# Designing a nanobody against a DUF2917 protein

The target is a DUF2917 domain-containing protein from unclassified Chloroflexota.

Target sequence: MNLITRTPRIELLLRRNQLLNLENAQPRMAIECKDGVLWVTVSGDNRDHMIFAGQRFNPVKGNKVIVQALKDSNLDIEEN

Starting nanobody, numbered sequentially along the chain: EVQLVESGGGLVQAGGSLRLSCVASGIDVDLELMAWYRQPPGNERDWVATIDGERNIYADSVKGRFTVSRDNAKNTLYLQMNSLEPEDTATYYCWDGDAEIWGQGTLVTVSS

Predicted starting complex, target first:
């Protein structure tokens, strides 16, 4: 799933194992996990990022971000 | 009733090893999303490792030193901790993400 948005916030539901590919992510983009478990990888960063319910992640270093739900998950993507 | 019971904690010198166990009842660990967390004294719980099917994912601070695994015949999740450092001192908790339950924790103390 690829996203293009003009709003500051998008709410999404990802089913278990669904993958969200965010290309051209802006430095102020944030991902907030409302429920579930998200596995996030960022271009240029070889660390694994686990985002649990109630946690927020900002991938400041890269512009390609891959988010995979490890269980059914609700998340917000905020730019600006 | 679903329960997770951790064991294997104790006092160990820096550089040493411990293996923690999390025995599950009421659920089958084989297909569950499971994780280890730890709570250092006076701090919040931090994520340590996740296992989901064949995926083993680690916090950067433990990568290369800790290994998560499971033994389906014993319905048990393990955390092998090698090259322990004083900063690894914490109560370690087992978590099942599908059932959303926690164990009671087992204390690990790493001395210099």
């Amino acid at each position: 799933m690829n996203l293009i948005t003009r709003t500051p916030r998008i709410e999404l539901l990802l089913r278990r194992n669904q993958l969200l590919n965010l290309e051209n992510a802006q430095p102020r983009m944030a991902i907030e996990c409302k429920d579930g478990v998200l596995w996030v990888t960022v271009s240029g960063d070889n660390r694994d990022h686990m985002i649990f319910a109630g946690q927020r992640f900002n991938p400041v270093k890269g512009n390609k971000v891959i988010v995979q739900a490890l269980k059914d998950s609700n998340l917000d993507i905020e730019e600006n | 009733e679903v329960q997770l019971v951790e064991s294997g904690g104790g006092l160990v010198q820096a550089g040493g090893s411990l293996r923690l166990s999390c025995v599950a009842s009421g659920i089958d660990v084989d297909l569950e999303l499971m994780a280890w967390y730890r709570q250092p004294p006076g701090n919040e719980r931090d994520w340590v490792a996740t296992i989901d099917g064949e995926r083993n994912i680690y916090a950067d601070s433990v990568k290369g030193r800790f290994t998560v695994s499971r033994d389906n015949a014993k319905n048990t999740l393990y955390l092998q901790m090698n090259s322990l450092e004083p900063e690894d001192t914490a109560t370690y908790y087992c978590w099942d993400g599908d059932a959303e339950i926690w164990g009671q924790g087992t204390l690990v103390t790493v001395s210099s």

All structures and outcomes here are computed predictions, untested by experiment.

## The CDR loops and target Arg16

What happens when the starting nanobody, the first reference, receives Val29 to Ile in CDR1, Asp52 to Phe in CDR2 and Ala99 to Pro in CDR3?

Predicted binding is greatly reduced, so the edits are dropped. Only Asp52 has a steady contact beforehand, a salt bridge with target Arg16 that Phe cannot make. The variant has no reliable placement, and no single edit can be blamed.

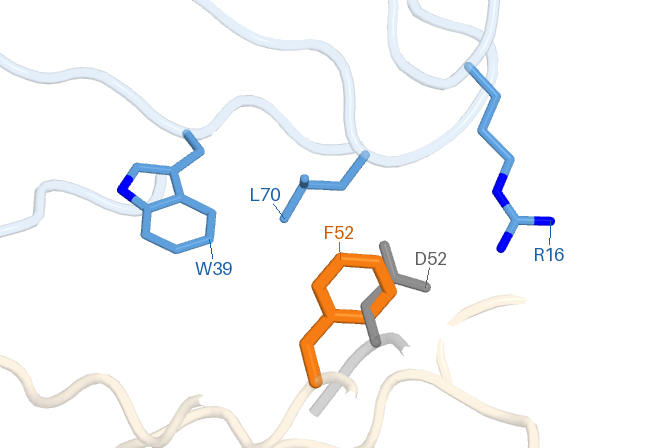
Asp52 to Phe, with the old side chain in gray, the new in orange, and target Arg16, Trp39 and Leu70 in blue. Here and below, any dashes link polar atoms that lie close in one sampled model; a bond that most other predictions lack is treated as absent in the text.

How does Tyr58 to Arg in CDR2 fare?

Predicted binding is essentially unchanged, and the reference stays. Either side chain only grazes target Asp48, so the added positive charge gains no salt bridge.

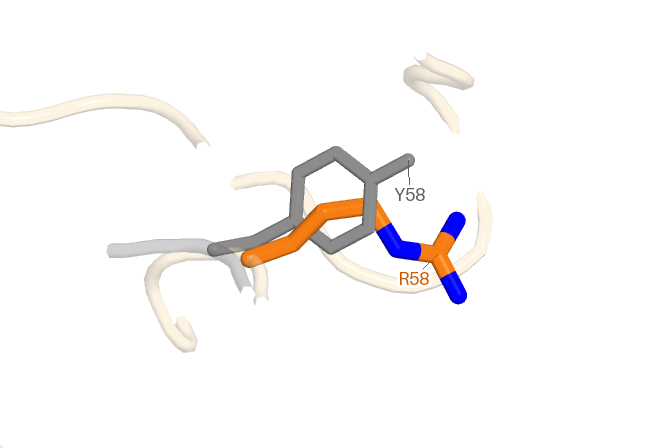
Tyr58 to Arg, with no target residue near enough to draw.

What follows from Leu33 to Arg, Asp52 to Glu and Gly97 to Thr, one in each CDR?

The set is computed to be strongly unfavorable and is discarded. In the reference, Leu33 rests against target Val37, Leu70 and Lys71, Asp52 pairs with target Arg16, and the Gly97 backbone hydrogen-bonds to target Lys71. Arg would bring charge to a largely nonpolar patch beside a lysine, one possible reason no dependable complex emerges.

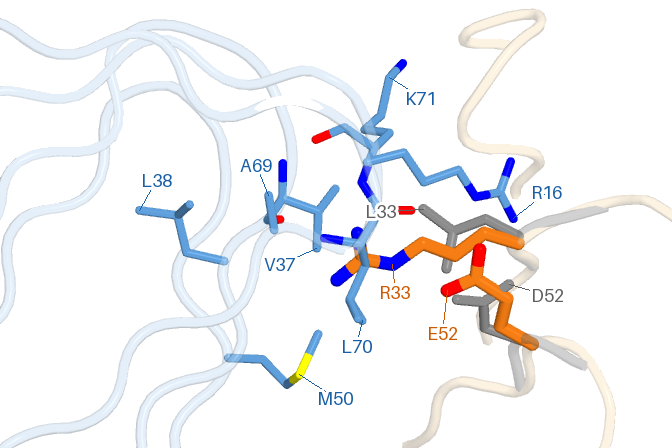
Leu33 to Arg and Asp52 to Glu, overlaid on the reference pose near target Arg16, Val37, Leu70 and Lys71.

What does Asp52 to Tyr do in CDR2?

It is predicted to boost binding, and the variant becomes the reference. In place of the salt bridge, Tyr52 lies against target Arg16 and Leu70 and hydrogen-bonds to target Asn17, which loses its bond to binder Arg55. A ring with a polar tip apparently suits this mixed surface better than a small acid.

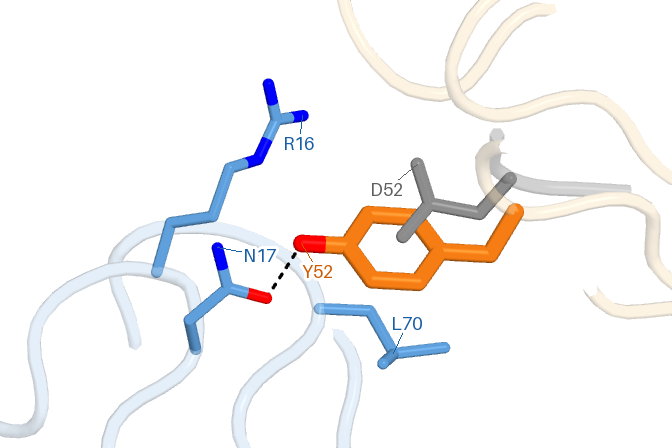
Asp52 to Tyr beside target Arg16, Asn17 and Leu70.

Does Glu32 to Gln in CDR1 make a difference?

Predicted binding stays about level, so Glu remains. Both residues merely brush target Arg16, leaving no salt bridge to lose with the charge.

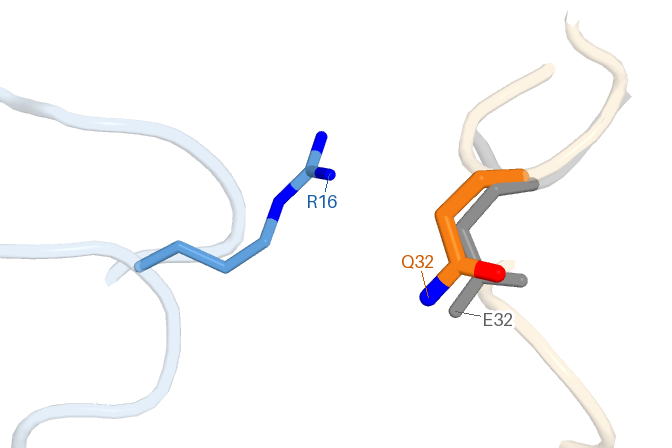
Glu32 to Gln beside target Arg16.

## CDR2 and CDR3 across the target's strands and loops

What comes of Arg55 to Gln and Tyr58 to Phe in CDR2, plus Asp98 to His in CDR3?

This round is predicted to destabilize the complex severely and is set aside. Arg55 normally leans on target Trp39 and hydrogen-bonds to target Gln68, while Asp98 forms a salt bridge with target Arg16. Losing a cation beside an aromatic ring, an ion pair, or both may explain why the variant cannot be placed reliably.

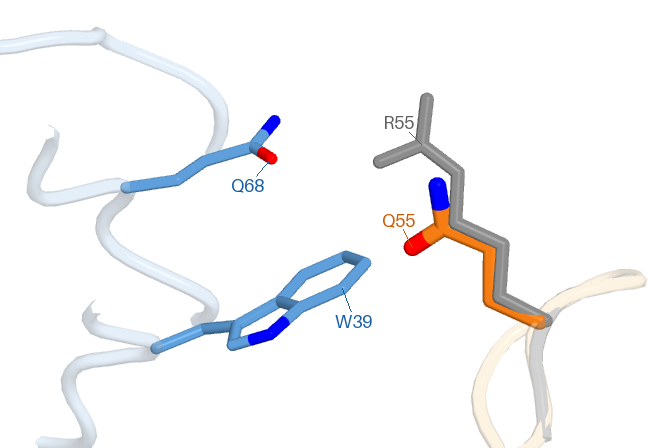
Arg55 to Gln, overlaid on the reference pose near target Trp39 and Gln68.

How does CDR2 respond to Thr50 to Asn, Tyr52 to Phe and Tyr58 to His?

Predicted binding falls sharply, and none is kept. Asn puts a more polar group where Thr50 meets target Met50, and Phe lacks the hydroxyl of Tyr52, the likely partner of target Asn17. Tyr58 has little contact to lose. With the bound arrangement uncertain, these effects cannot be separated.

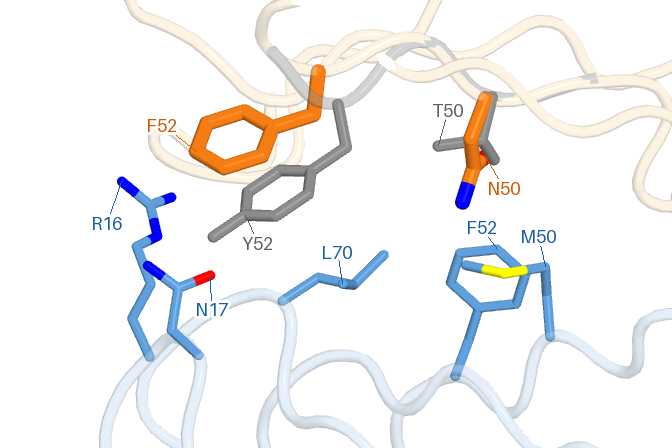
Tyr52 to Phe and Thr50 to Asn, overlaid on the reference pose near target Arg16, Asn17 and Met50.

What is the effect of Glu100 to Gln in CDR3?

The edit is predicted to diminish binding greatly, so Glu stays. Glu100 sits near the like charge of target Asp35 but forms a salt bridge with target Lys71. The similarly sized, neutral Gln yields no trustworthy complex, suggesting that the attraction outweighs the repulsion.

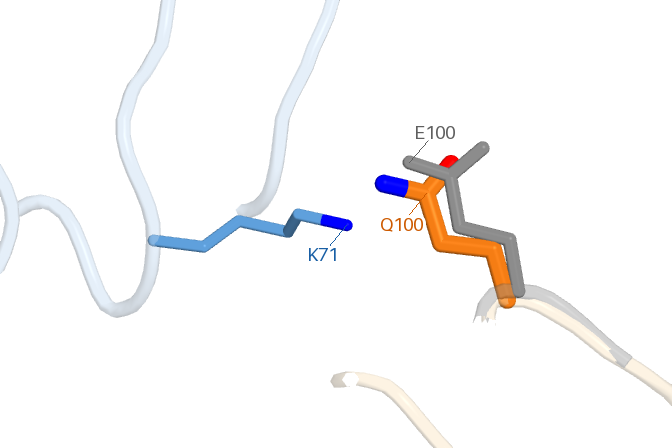
Glu100 to Gln, overlaid on the reference pose near target Lys71.

And Ile57 to Leu in CDR2?

It is computed to be unfavorable and is not adopted. Ile57 spans target Trp39, Asp48 and Met50, whereas Leu keeps only Trp39, and binder Tyr52 also loses its packing against target Arg16. Since Ile and Leu are isomers, the position of the branch probably matters.

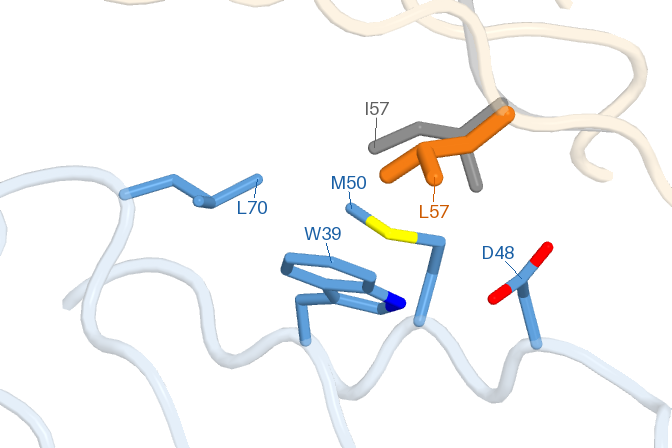
Ile57 to Leu among target Trp39, Asp48, Met50 and Leu70.

## CDR1 and the surface around target Leu70

What does Asp28 to Asn in CDR1 bring?

Predicted binding is effectively unchanged, and the reference holds. Neither residue makes a lasting contact with the target.

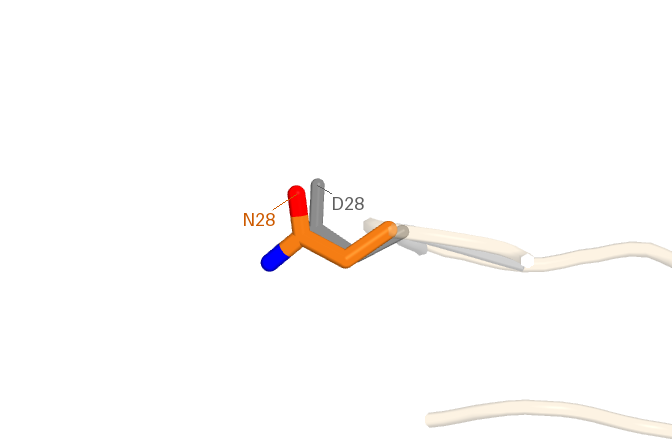
Asp28 to Asn, with no target residue within drawing range.

What if the binder takes Leu33 to Tyr, Tyr52 to Ala and Asp98 to Ala?

The combination is computed to be highly unfavorable and is rejected. It adds bulk where Leu33 meets target Leu70 and Lys71, removes the ring beside target Arg16, Asn17 and Leu70, and deletes an acid paired with Arg16. Any of these could account for the absence of a convincing pose.

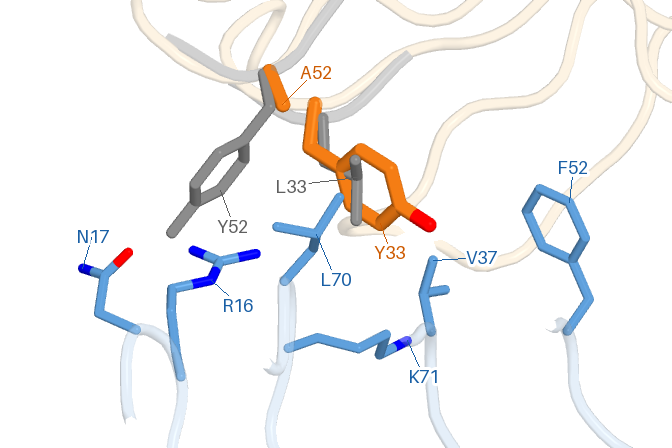
Leu33 to Tyr and Tyr52 to Ala, overlaid on the reference pose near target Arg16, Asn17, Leu70 and Lys71.

How does Tyr52 to Pro in CDR2 compare with the reference?

Predicted binding is reduced, and Tyr is retained. Pro still touches target Leu70 but gives up the packing on target Arg16 and the hydrogen bond to target Asn17, presumably because it is short and nonpolar.

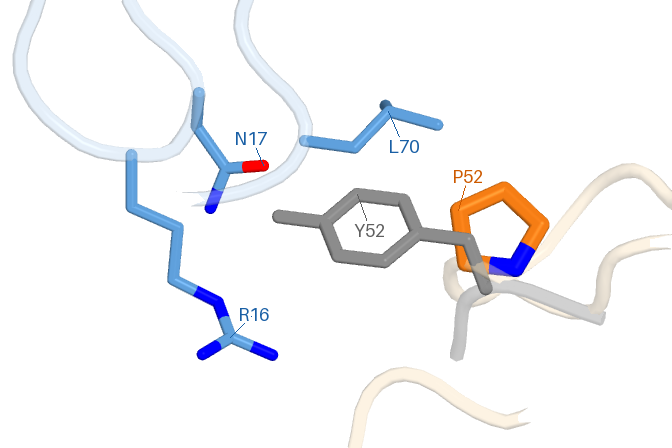
Tyr52 to Pro beside target Arg16, Asn17 and Leu70.

What results from Asp28 to Asn and Val29 to Ile in CDR1, with Tyr52 to Phe in CDR2?

The round is predicted to diminish binding and is not carried forward. Neither edited CDR1 position engages the target, before or after. The new Phe contacts target Arg16, Asn17 and Leu70 without the hydrogen bond, although binder Leu31 gains a backbone hydrogen bond to Arg16. The missing hydroxyl is a plausible cause, but this round does not isolate it.

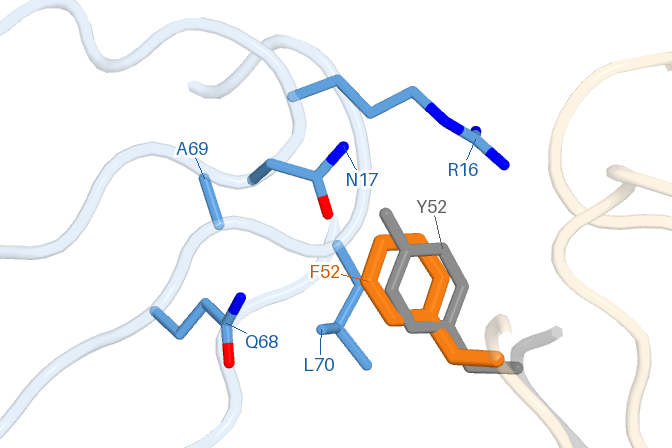
Tyr52 to Phe among target Arg16, Asn17, Gln68, Ala69 and Leu70.

What about Tyr52 to Trp at the same binder position?

It is predicted to destabilize the complex greatly, so Tyr stays. The contacts with target Arg16, Asn17 and Leu70 give way to an unresolved binding mode. The larger indole may fit poorly, and it cannot place a polar group where Tyr does.

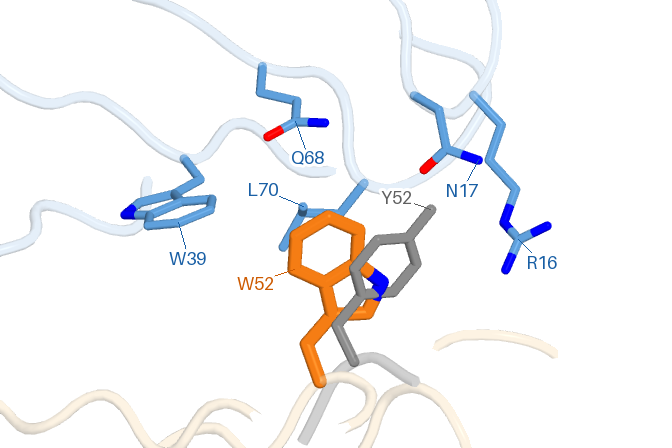
Tyr52 to Trp among target Arg16, Asn17, Trp39, Gln68 and Leu70.

## The patch at target Val37, Met50 and Phe52

How does Thr50 to Arg in CDR2 turn out?

Predicted binding drops steeply, and the edit is discarded. Thr50 sits against target Met50, while the Arg variant finds no credible placement. A long, charged side chain is probably hard to bury on this hydrophobic surface.

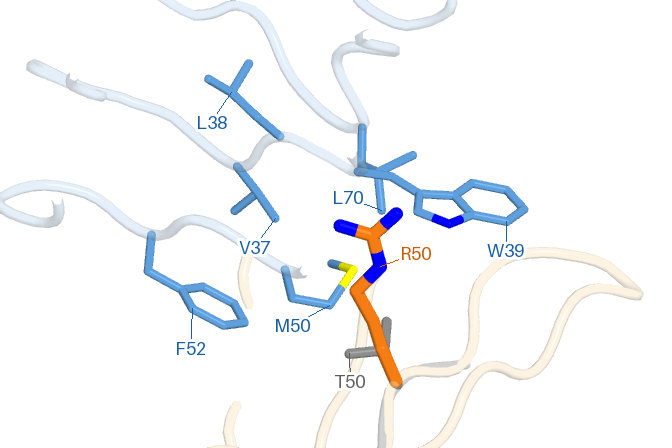
Thr50 to Arg, overlaid on the reference pose near target Val37, Trp39, Met50 and Phe52.

What happens with Trp95 to Tyr in CDR3?

The edit is computed to be very unfavorable, so Trp remains. Trp95 covers target Val37 and Phe52, and with Tyr the complex is poorly defined. A smaller ring ending in a hydroxyl may be unable to replace that broad nonpolar face.

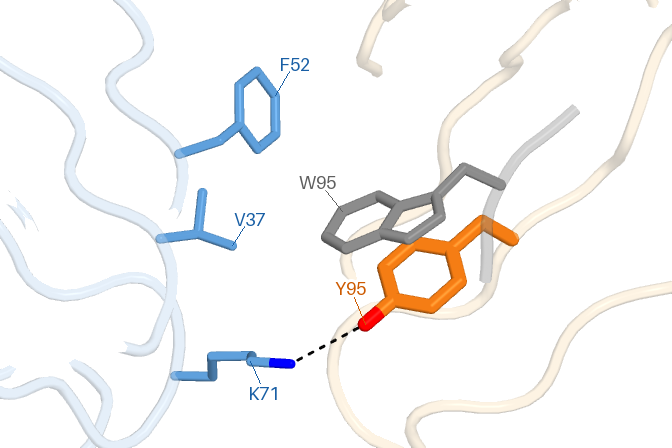
Trp95 to Tyr beside target Val37, Phe52 and Lys71.

What do Val29 to Phe and Glu32 to Gln in CDR1 do alongside Thr50 to Val in CDR2?

They are predicted to stabilize the complex, and all three enter the reference. Binder position 29 still has no steady contact, while Gln32 now settles against target Arg16. Val50 keeps the contact with target Met50, trading a hydroxyl for a methyl that may suit this nonpolar neighbor. Gln32 alone makes little difference in its earlier round, and the other edits are not tested singly, so the credit belongs to the set.

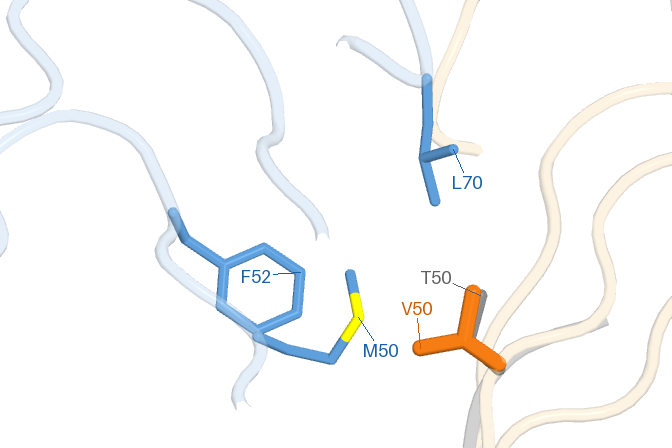
Thr50 to Val beside target Met50, Phe52 and Leu70.

Where does Val50 to Leu in CDR2 lead?

Predicted binding is reduced, and Val is kept. Leu contacts target Phe52 instead of target Met50, suggesting that the longer side chain cannot sit where a compact, beta-branched one does.

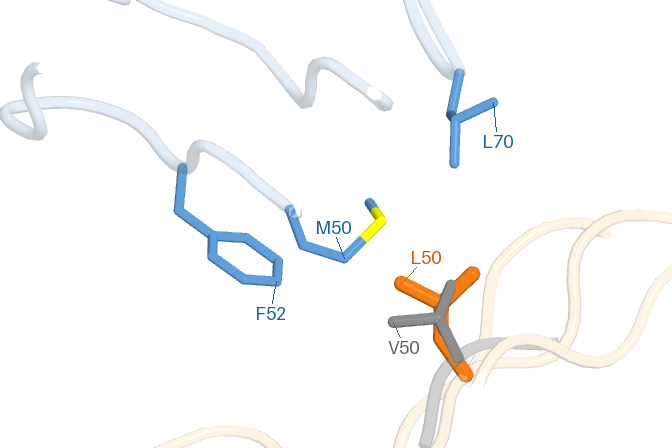
Val50 to Leu beside target Met50, Phe52 and Leu70.

## The whole interface

The best design carries Val29 to Phe, Glu32 to Gln, Thr50 to Val and Asp52 to Tyr. Its predicted binding is greatly improved over the start, with moderate confidence in the modelled interface.

Its sequence: EVQLVESGGGLVQAGGSLRLSCVASGIDFDLQLMAWYRQPPGNERDWVAVIYGERNIYADSVKGRFTVSRDNAKNTLYLQMNSLEPEDTATYYCWDGDAEIWGQGTLVTVSS

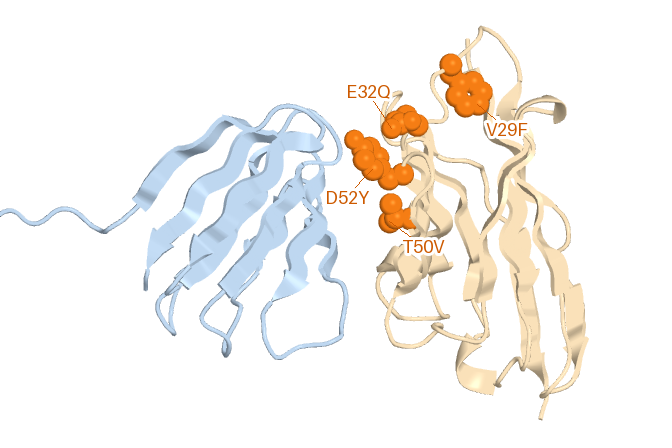
The final complex, with the target pale blue, the binder pale orange and side chains that differ from the start as orange spheres.

The predictions favor a closely fitted hydrophobic center: binder Trp95 on target Val37 and Phe52, compact Val50 on target Met50, and Ile57 across target Trp39, Asp48 and Met50. At binder position 52 they favor Tyr, which both packs against target Arg16 and Leu70 and hydrogen-bonds to target Asn17. They also favor an acid at binder position 100, facing target Lys71.

Other modelled contacts look worth preserving, though none is tested alone. Binder Leu33 and framework Tyr37 and Trp47 extend the nonpolar surface, and binder Arg55 meets target Trp39 and Gln68. Binder Asp30 and Asp98 pair with target Arg16, and binder Lys63 with target Asp48.

On the binder, the predictions argue against long or charged side chains at 50, Pro or Trp at 52, Leu at 57, a smaller ring at 95 and loss of the charge at 100.